# Shaping a nanobody against a YdhG-like protein

The target is a YdhG-like domain-containing protein, possibly just one domain of it. Its site spans several strands and their neighboring loops.

Target sequence: MNKKVLEYINKQKPSQKEIIERLRDIILRTYPDIEEELKMGVPWYEGKYYIVGLKDHVNLGFSIEGLSEEEKKLFEGTGKTMKHIKIFSPEEINEEKIVKLLKVVRKV

Starting nanobody: EVQLVESGGGLVQPGRSLTLSCAASGFTVSDSMMGWYRQAPGKQRELVAAIFDRDSGYADSVKGRFTISRDNAKNSIYLQMNSLRPEDTALYYCAALGPSRLTEYWGQGTQVTVSS

The predicted pose of the binder on its target:
């Protein structure tokens, strides 16, 4: 239980808080032993994932290092080592898709 | 080696503007998560603004007044601070995640003092 991560979540706007809580829950249920830290002011998971609340959406960030060019197409953004998916509302959360993306990144 | 060098701090009157600069070496700013933090006397260090890929985020206390930006050609990030208030007085730090994303790197800080 990471108190700094909980403080971060509790400061978010209500709609973003719900999205972030559900994404965090999916990560922790998928990998119960994953290390969770607050770095650069946002939740990080073993340097592979991050969650950040932004003006009108939440980004779930992913390390794309070691992925094939085809696998990188699953993600958004222009980063060379990190990409993300954007989630604008709780209704957009697709747990099966998110778990798939988590596993693609973890396997490398 | 990763190095972060802040500049642009100073003494300014309330309502005025300042621009802080952070020059980075040892990594490419376009590939990094970077941000500005501040620590006022007797308070904990707090996030002011951060860049995450192509998006930015701000502390509630500075939204609408401060703007973080990136200049890839100069390998630098900036903090434009408008409508400064006395409560913005703090030591401002530039920070970045290292290549492994497990290590935070910090500059030495640049002082901003807002006083009449």
């Amino acid at each position: 239980m990471n108190k700094k991560v909980l403080e971060y979540i509790n400061k978010q706007k209500p709609s973003q808080k719900e999205i972030i809580e559900r994404l965090r829950d999916i990560i922790l249920r998928t990998y119960p032993d994953i290390e969770e830290e607050l770095k650069m002011g946002v939740p990080w998971y073993e340097g592979k994932y991050y969650i950040v609340g932004l003006k009108d959406h939440v980004n779930l960030g992913f390390s794309i290092e070691g992925l094939s060019e085809e696998e990188k197409k699953l993600f958004e953004g222009t980063g060379k080592t990190m990409k993300h998916i954007k989630i604008f509302s709780p209704e957009e959360i697709n747990e099966e898709k998110i778990v798939k993306l988590l596993k693609v990144v973890r396997k490398v | 080696e990763v190095q972060l060098v802040e500049s642009g701090g100073g003494l300014v009157q309330p309502g005025r503007s300042l621009t802080l600069s952070c020059a980075a070496s040892g990594f490419t700013v376009s590939d990094s998560m970077m941000g500005w933090y501040r620590q006022a006397p007797g308070k904990q260090r707090e996030l002011v603004a951060a860049i995450f890929d192509r998006d930015s985020g701000y502390a509630d206390s500075v939204k609408g007044r401060f703007t973080i930006s990136r200049d890839n050609a100069k390998n630098s990030i900036y903090l434009q601070m408008n409508s400064l208030r006395p409560e913005d007085t703090a030591l401002y730090y530039c920070a970045a995640l290292g290549p492994s994303r497990l290590t935070e790197y910090w500059g030495q800080g640049t002082q901003v003092t807002v006083s009449s």

Numbering is sequential along each chain, with no antibody scheme. The target offers a hydrophobic patch around M40, V42, W44 and Y50, beside a more polar stretch from T78 to H84. All structures and outcomes here are computed rather than measured, so every effect on binding is a prediction. Each candidate mutates the nanobody and is compared with the incumbent, the best design so far.

## CDR1 and CDR3

Problem: Binder D31 rests against target K80, and binder E104 hydrogen-bonds to the target's M40 backbone. What happens with D31->W and E104->W?

Solution: The candidate ranks lower than the start, and no reliable pose emerges. The bulky rings may fit poorly where acidic side chains sat, though neither can be singled out.

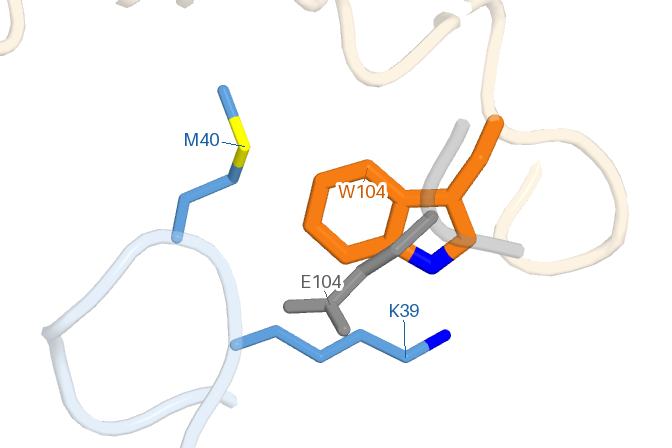
E104->W near target K39 and M40, with the old side chain gray, the new one orange and target residues blue. These views use one predicted model apiece and draw its polar contacts as dashes; the text goes by what most predictions agree on, which may be fewer bonds.

Problem: Binder M33 touches target M40, W44 and Y50. Binder R101 contacts target W44, G47, S63 and M82 and forms a salt bridge with E65. How do M33->T and R101->N fare?

Solution: The pair ranks higher and becomes the incumbent. T33 keeps target M40 and W44, while N101 lies against W44 and hydrogen-bonds with K39 and G47. Binder L47 and F52 also reach target M40, though some hydrogen bonds elsewhere disappear. Smaller side chains may let the surfaces settle together, but the mutations share the credit.

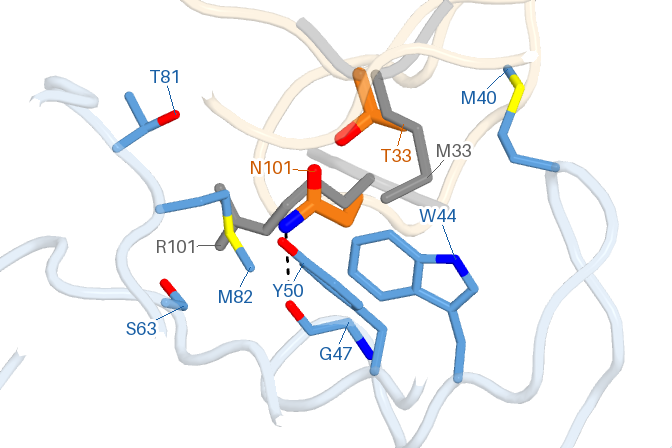
R101->N and M33->T among target M40, W44, G47 and Y50.

Problem: Binder G35 grazes target M40, and binder N101 meets target K39, W44 and G47. What about G35->T with N101->D?

Solution: This ranks far lower, without a dependable pose. Threonine may crowd the space glycine leaves, or aspartate may fail because its side chain cannot donate a hydrogen bond as asparagine does.

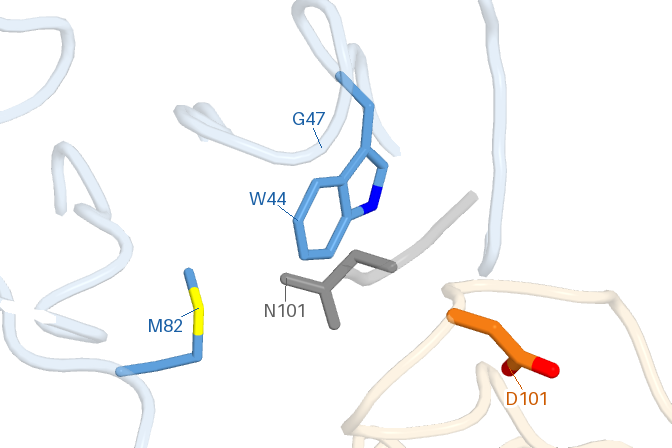
N101->D laid onto the earlier pose, near target W44, G47 and M82.

Problem: Binder P99 makes no lasting contact with the target. What does P99->M do?

Solution: It ranks far lower. M99 reaches target W44 and M82, but the pose moves and binder N101 loses target K39 and W44. Proline may help shape CDR3 for its neighbors' contacts.

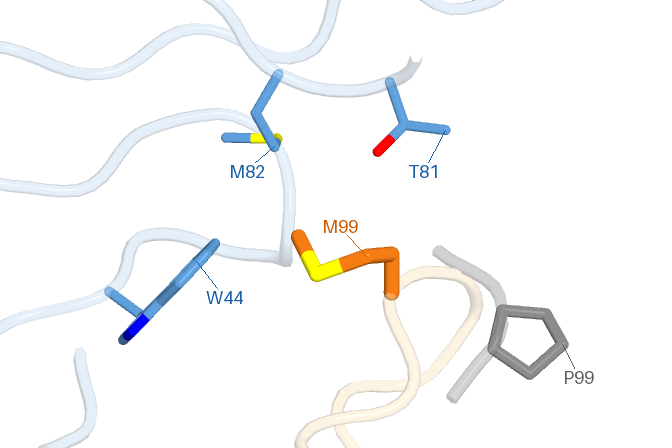
P99->M beside target W44, T81 and M82.

Problem: Binder N101 hydrogen-bonds to the target's G47 backbone, and binder L102 leans on target E46. Where do N101->E and L102->T land?

Solution: They rank far lower, with no trustworthy placement. A negative charge near target E46 could be unfavorable, and losing leucine could also matter.

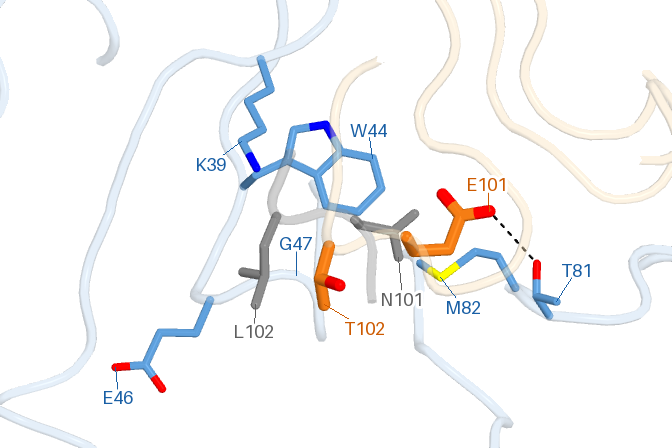
N101->E and L102->T near target K39, W44, E46 and G47.

## CDR2 and CDR3

Problem: Binder D53 hydrogen-bonds to the backbone of target G79. How does D53->K compare?

Solution: Lysine ranks far lower and leaves the pose uncertain. A long, positive side chain plausibly suits a stretch containing target K80 and K83 poorly.

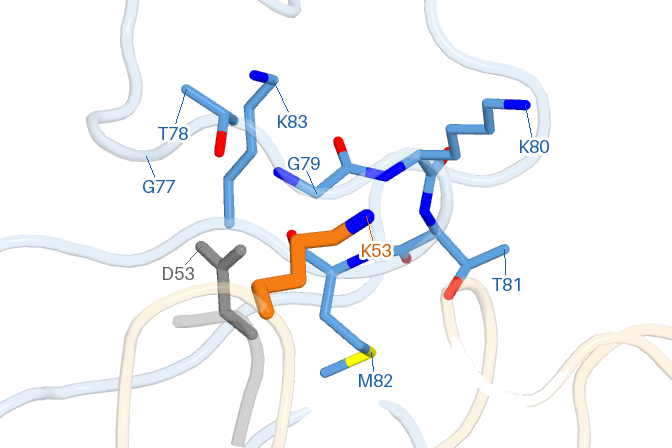
D53->K laid onto the earlier pose, along target G77 through K83.

Problem: Binder N101 sits against target W44 and G47, hydrogen-bonding to the latter's backbone. What follows from N101->V alone?

Solution: The candidate ranks far lower. V101 still touches both, keeps its backbone bond to target K39 and adds M82, but the G47 hydrogen bond is gone. Binder L102 also leaves target E46. Hydrophobic contact apparently cannot replace the polar amide here.

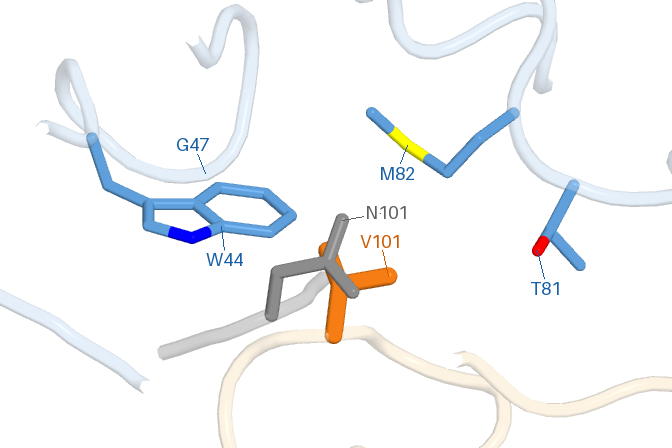
N101->V with target W44, G47, T81 and M82.

Problem: Binder D53 bonds to the target's G79 backbone, while binder S100 skims target E46 and G47. What do D53->Y and S100->N bring?

Solution: Together they rank lower. Y53 lies against target G79 and M82 without the hydrogen bond, and N100 only brushes G47. Losing that polar link is a possible cause.

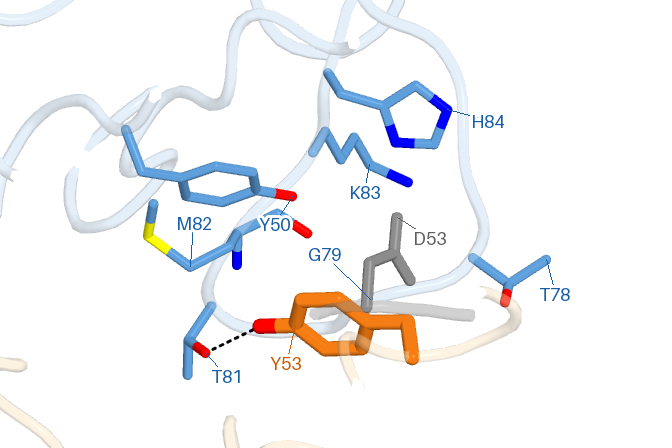
D53->Y near target Y50, G79, M82 and H84.

Problem: Binder D55 touches target L54 and hydrogen-bonds to N59. What is the effect of D55->R?

Solution: Arginine ranks far lower. It keeps target L54 but loses N59, and the pose shifts, separating binder T33 from target W44 and binder F52 from target M40. Its size or reversed charge may disturb the wider fit.

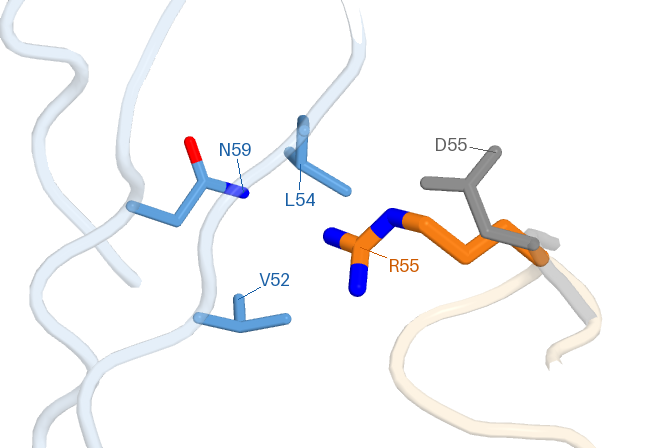
D55->R near target V52, L54 and N59, with the old binder laid onto the new pose.

Problem: Binder D53 still holds the target's G79 backbone. What changes with D53->E, which adds one methylene?

Solution: This candidate ranks far higher and takes over as incumbent. E53 hydrogen-bonds to target Y50, H84 and the K83 backbone, and nestles against M82, K83 and H84. The added reach seems to deliver the same charge to better partners.

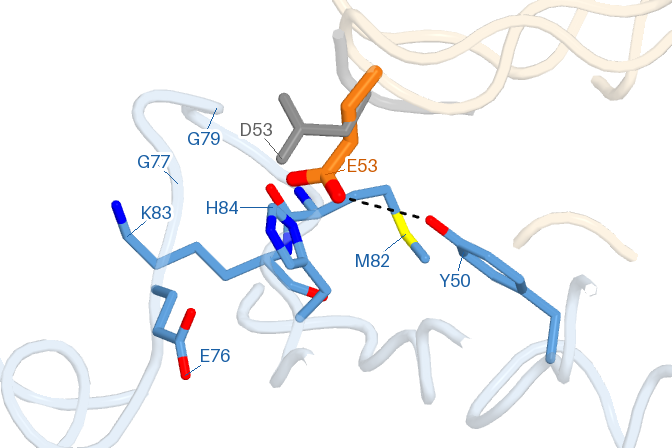
D53->E among target Y50, G79, M82, K83 and H84.

Problem: Binder R54 hydrogen-bonds to target T78. Where does R54->E rank?

Solution: It comes out about level, so the incumbent stays. E54 only brushes target G77, T78 and H84, suggesting that the arginine's hydrogen bond contributes little.

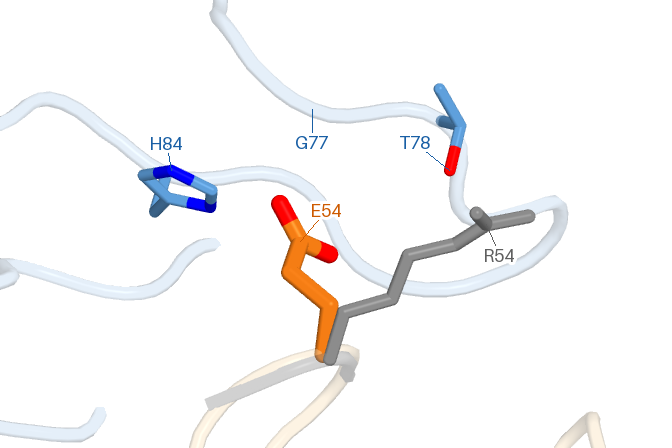
R54->E beside target G77, T78 and H84.

## Across the three CDRs

Problem: Binder L102 rests on target E46. How does L102->T do by itself?

Solution: It ranks far lower, and no convincing pose appears. In this incumbent, leucine's larger surface may help steady CDR3.

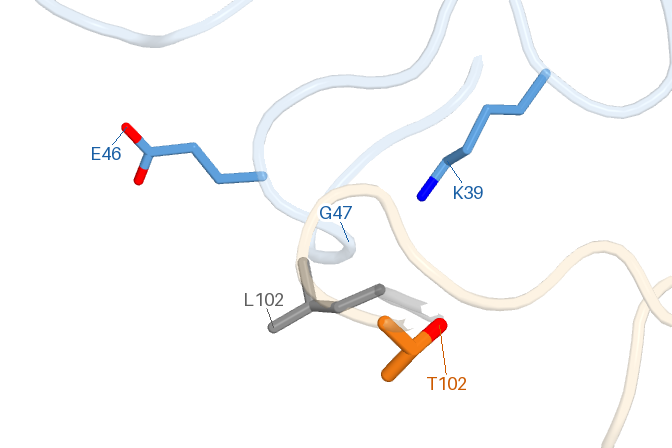
L102->T laid onto the earlier pose, near target K39, E46 and G47.

Problem: Binder D31 now touches target G79 and hydrogen-bonds with K80 and T81. What comes of D31->A?

Solution: Alanine ranks far lower, with the pose unresolved. Its methyl group cannot accept hydrogen bonds, which probably removes an anchor on this target loop.

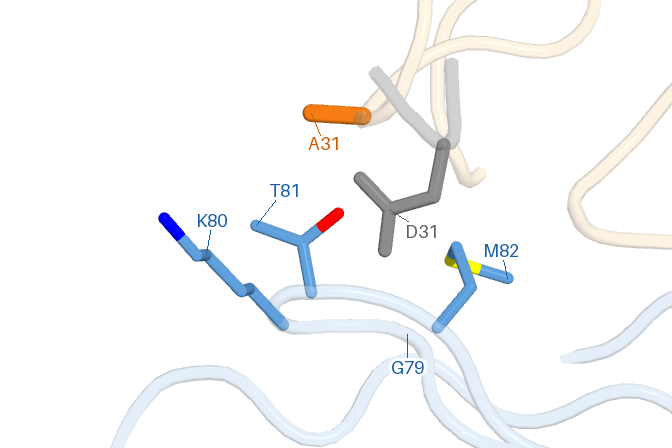
D31->A laid onto the earlier pose, along target G79 through M82.

Problem: Binder T33 contacts target M40 and W44, and binder E53 bonds to target Y50, K83 and H84. How do T33->V and E53->A compare?

Solution: The pair ranks far lower and yields no reliable pose. Removing the glutamate's hydrogen bonds is a plausible cause, though valine's part is unknown.

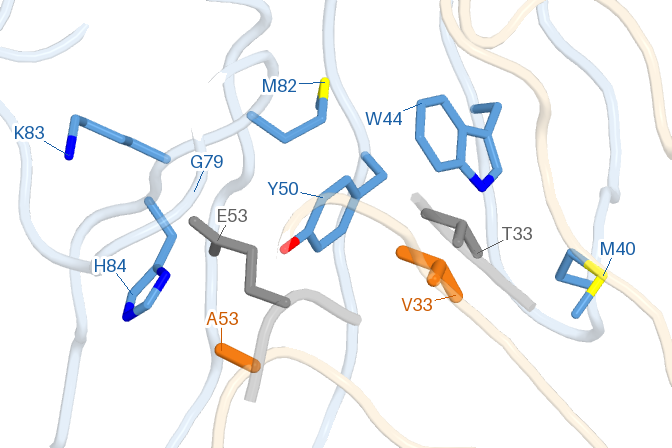
E53->A and T33->V with target M40, W44, Y50 and H84.

Problem: Binder F52 lies against target M40, V42, Y50 and V52, while binder S100 grazes target G47. What about F52->Y with S100->Y?

Solution: This ranks far lower, with no clear placement. A hydroxyl at 52 may be costly to bury in the hydrophobic patch, or a ring at 100 may crowd CDR3.

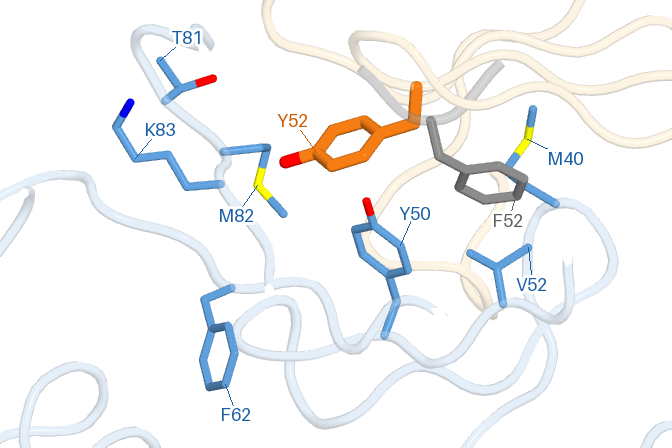
F52->Y laid onto the earlier pose, near target M40, Y50 and V52.

Problem: Binder E53 links target Y50 with the strand from M82 to H84. What does E53->A do alone?

Solution: The mutation ranks far lower. A53 has no persistent target contact, and binder F52 loses target V52. This isolates the glutamate's importance, which likely comes from its hydrogen bonds and packing.

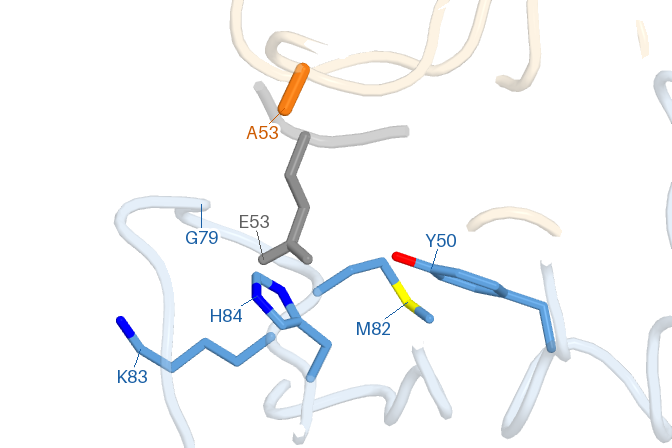
E53->A facing target Y50, M82, K83 and H84.

Problem: Binder E53 bonds to target Y50 and H84, binder N101 to target K39 and G47, and binder L102 touches target E46. How do E53->D, N101->R and L102->R fare?

Solution: The trio ranks far lower. R101 and R102 form salt bridges with target E65 and E35 respectively, but D53 falls back to the target's G79 backbone. The new charge pairs apparently cannot offset the lost hydrogen bonds.

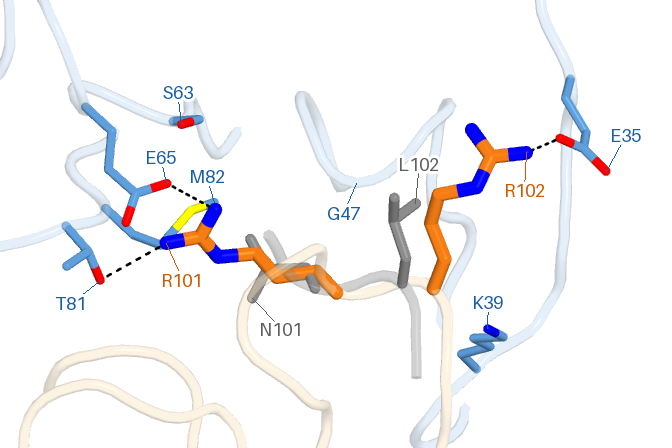
N101->R and L102->R near target E35, K39, G47 and E65.

Problem: Binder M34 skims target M40, binder F52 covers target M40, V42, Y50 and V52, and binder L102 meets target E46. What results from M34->V, F52->I and L102->T?

Solution: The candidate ranks higher, and all three mutations enter the incumbent. I52 keeps target V42 and Y50, while V34 and T102 make only glancing contact. Binder A50 gains target M40, and binder D55 loses its bond to target N59. Since L102->T alone ranks far lower, its effect seems to depend on its companions. The contacts do not explain the gain.

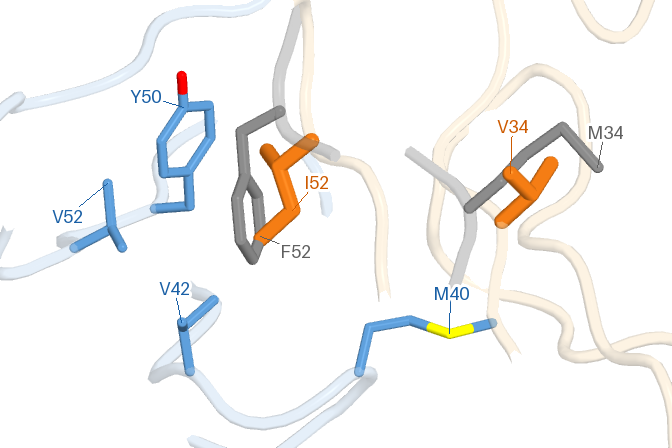
F52->I and M34->V with target M40, V42, Y50 and V52.

Problem: Binder E53 hydrogen-bonds to target Y50 and H84, and binder P99 now grazes target E65. Where do E53->D and P99->M land?

Solution: They rank lower. D53 keeps only target M82, and M99 merely brushes E65. The shorter acid probably falls short of its partners, although losing proline may contribute.

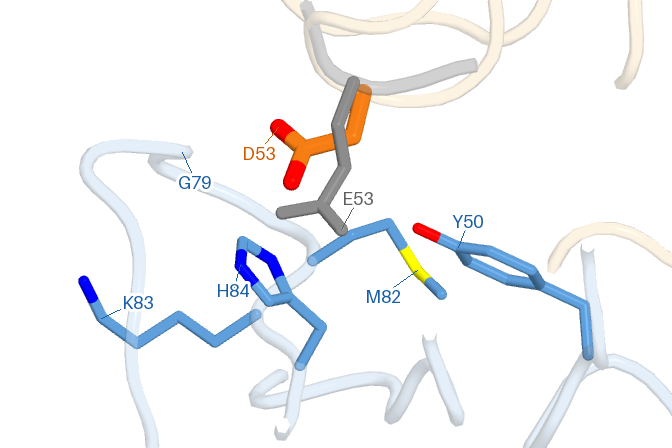
E53->D near target Y50, M82, K83 and H84.

## The whole interface

The best design carries M33->T, M34->V, F52->I, D53->E, R101->N and L102->T. It ranks far higher than the start, with a confidently predicted interface.

Final nanobody: EVQLVESGGGLVQPGRSLTLSCAASGFTVSDSTVGWYRQAPGKQRELVAAIIERDSGYADSVKGRFTISRDNAKNSIYLQMNSLRPEDTALYYCAALGPSNTTEYWGQGTQVTVSS

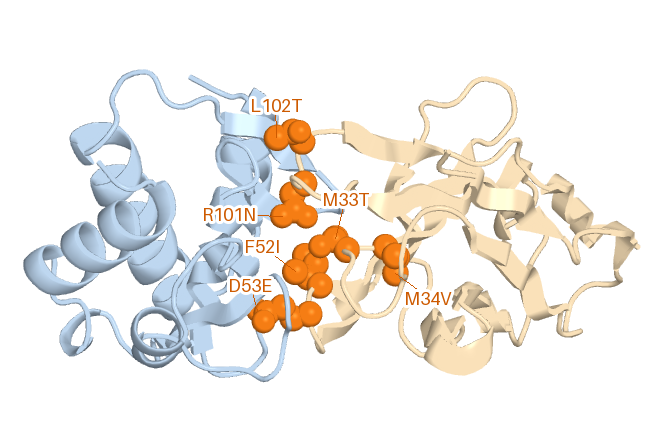
The final complex, with the target pale blue, the binder pale orange and side chains that differ from the start as orange spheres.

The predictions most clearly favor glutamate at binder position 53, long enough to reach target Y50 and H84. They also favor aspartate at 31 against the target's K80 and T81, and asparagine at 101, whose amide meets the target's G47 backbone.

On the hydrophobic patch, the preferred design surrounds target M40 with binder T33, Y37, L47, A50 and L97, and places nonpolar I52 on target V42 and Y50. Binder V34, I52 and T102 are supported only as a set, while position 54 tolerates a charge reversal.

The predictions disfavor positive charge at binder 53 or 55, alanine at 31 or 53, valine at 101 and methionine in place of P99. Acids at 101 and added aromatic bulk also look unpromising, though they appear only alongside other mutations.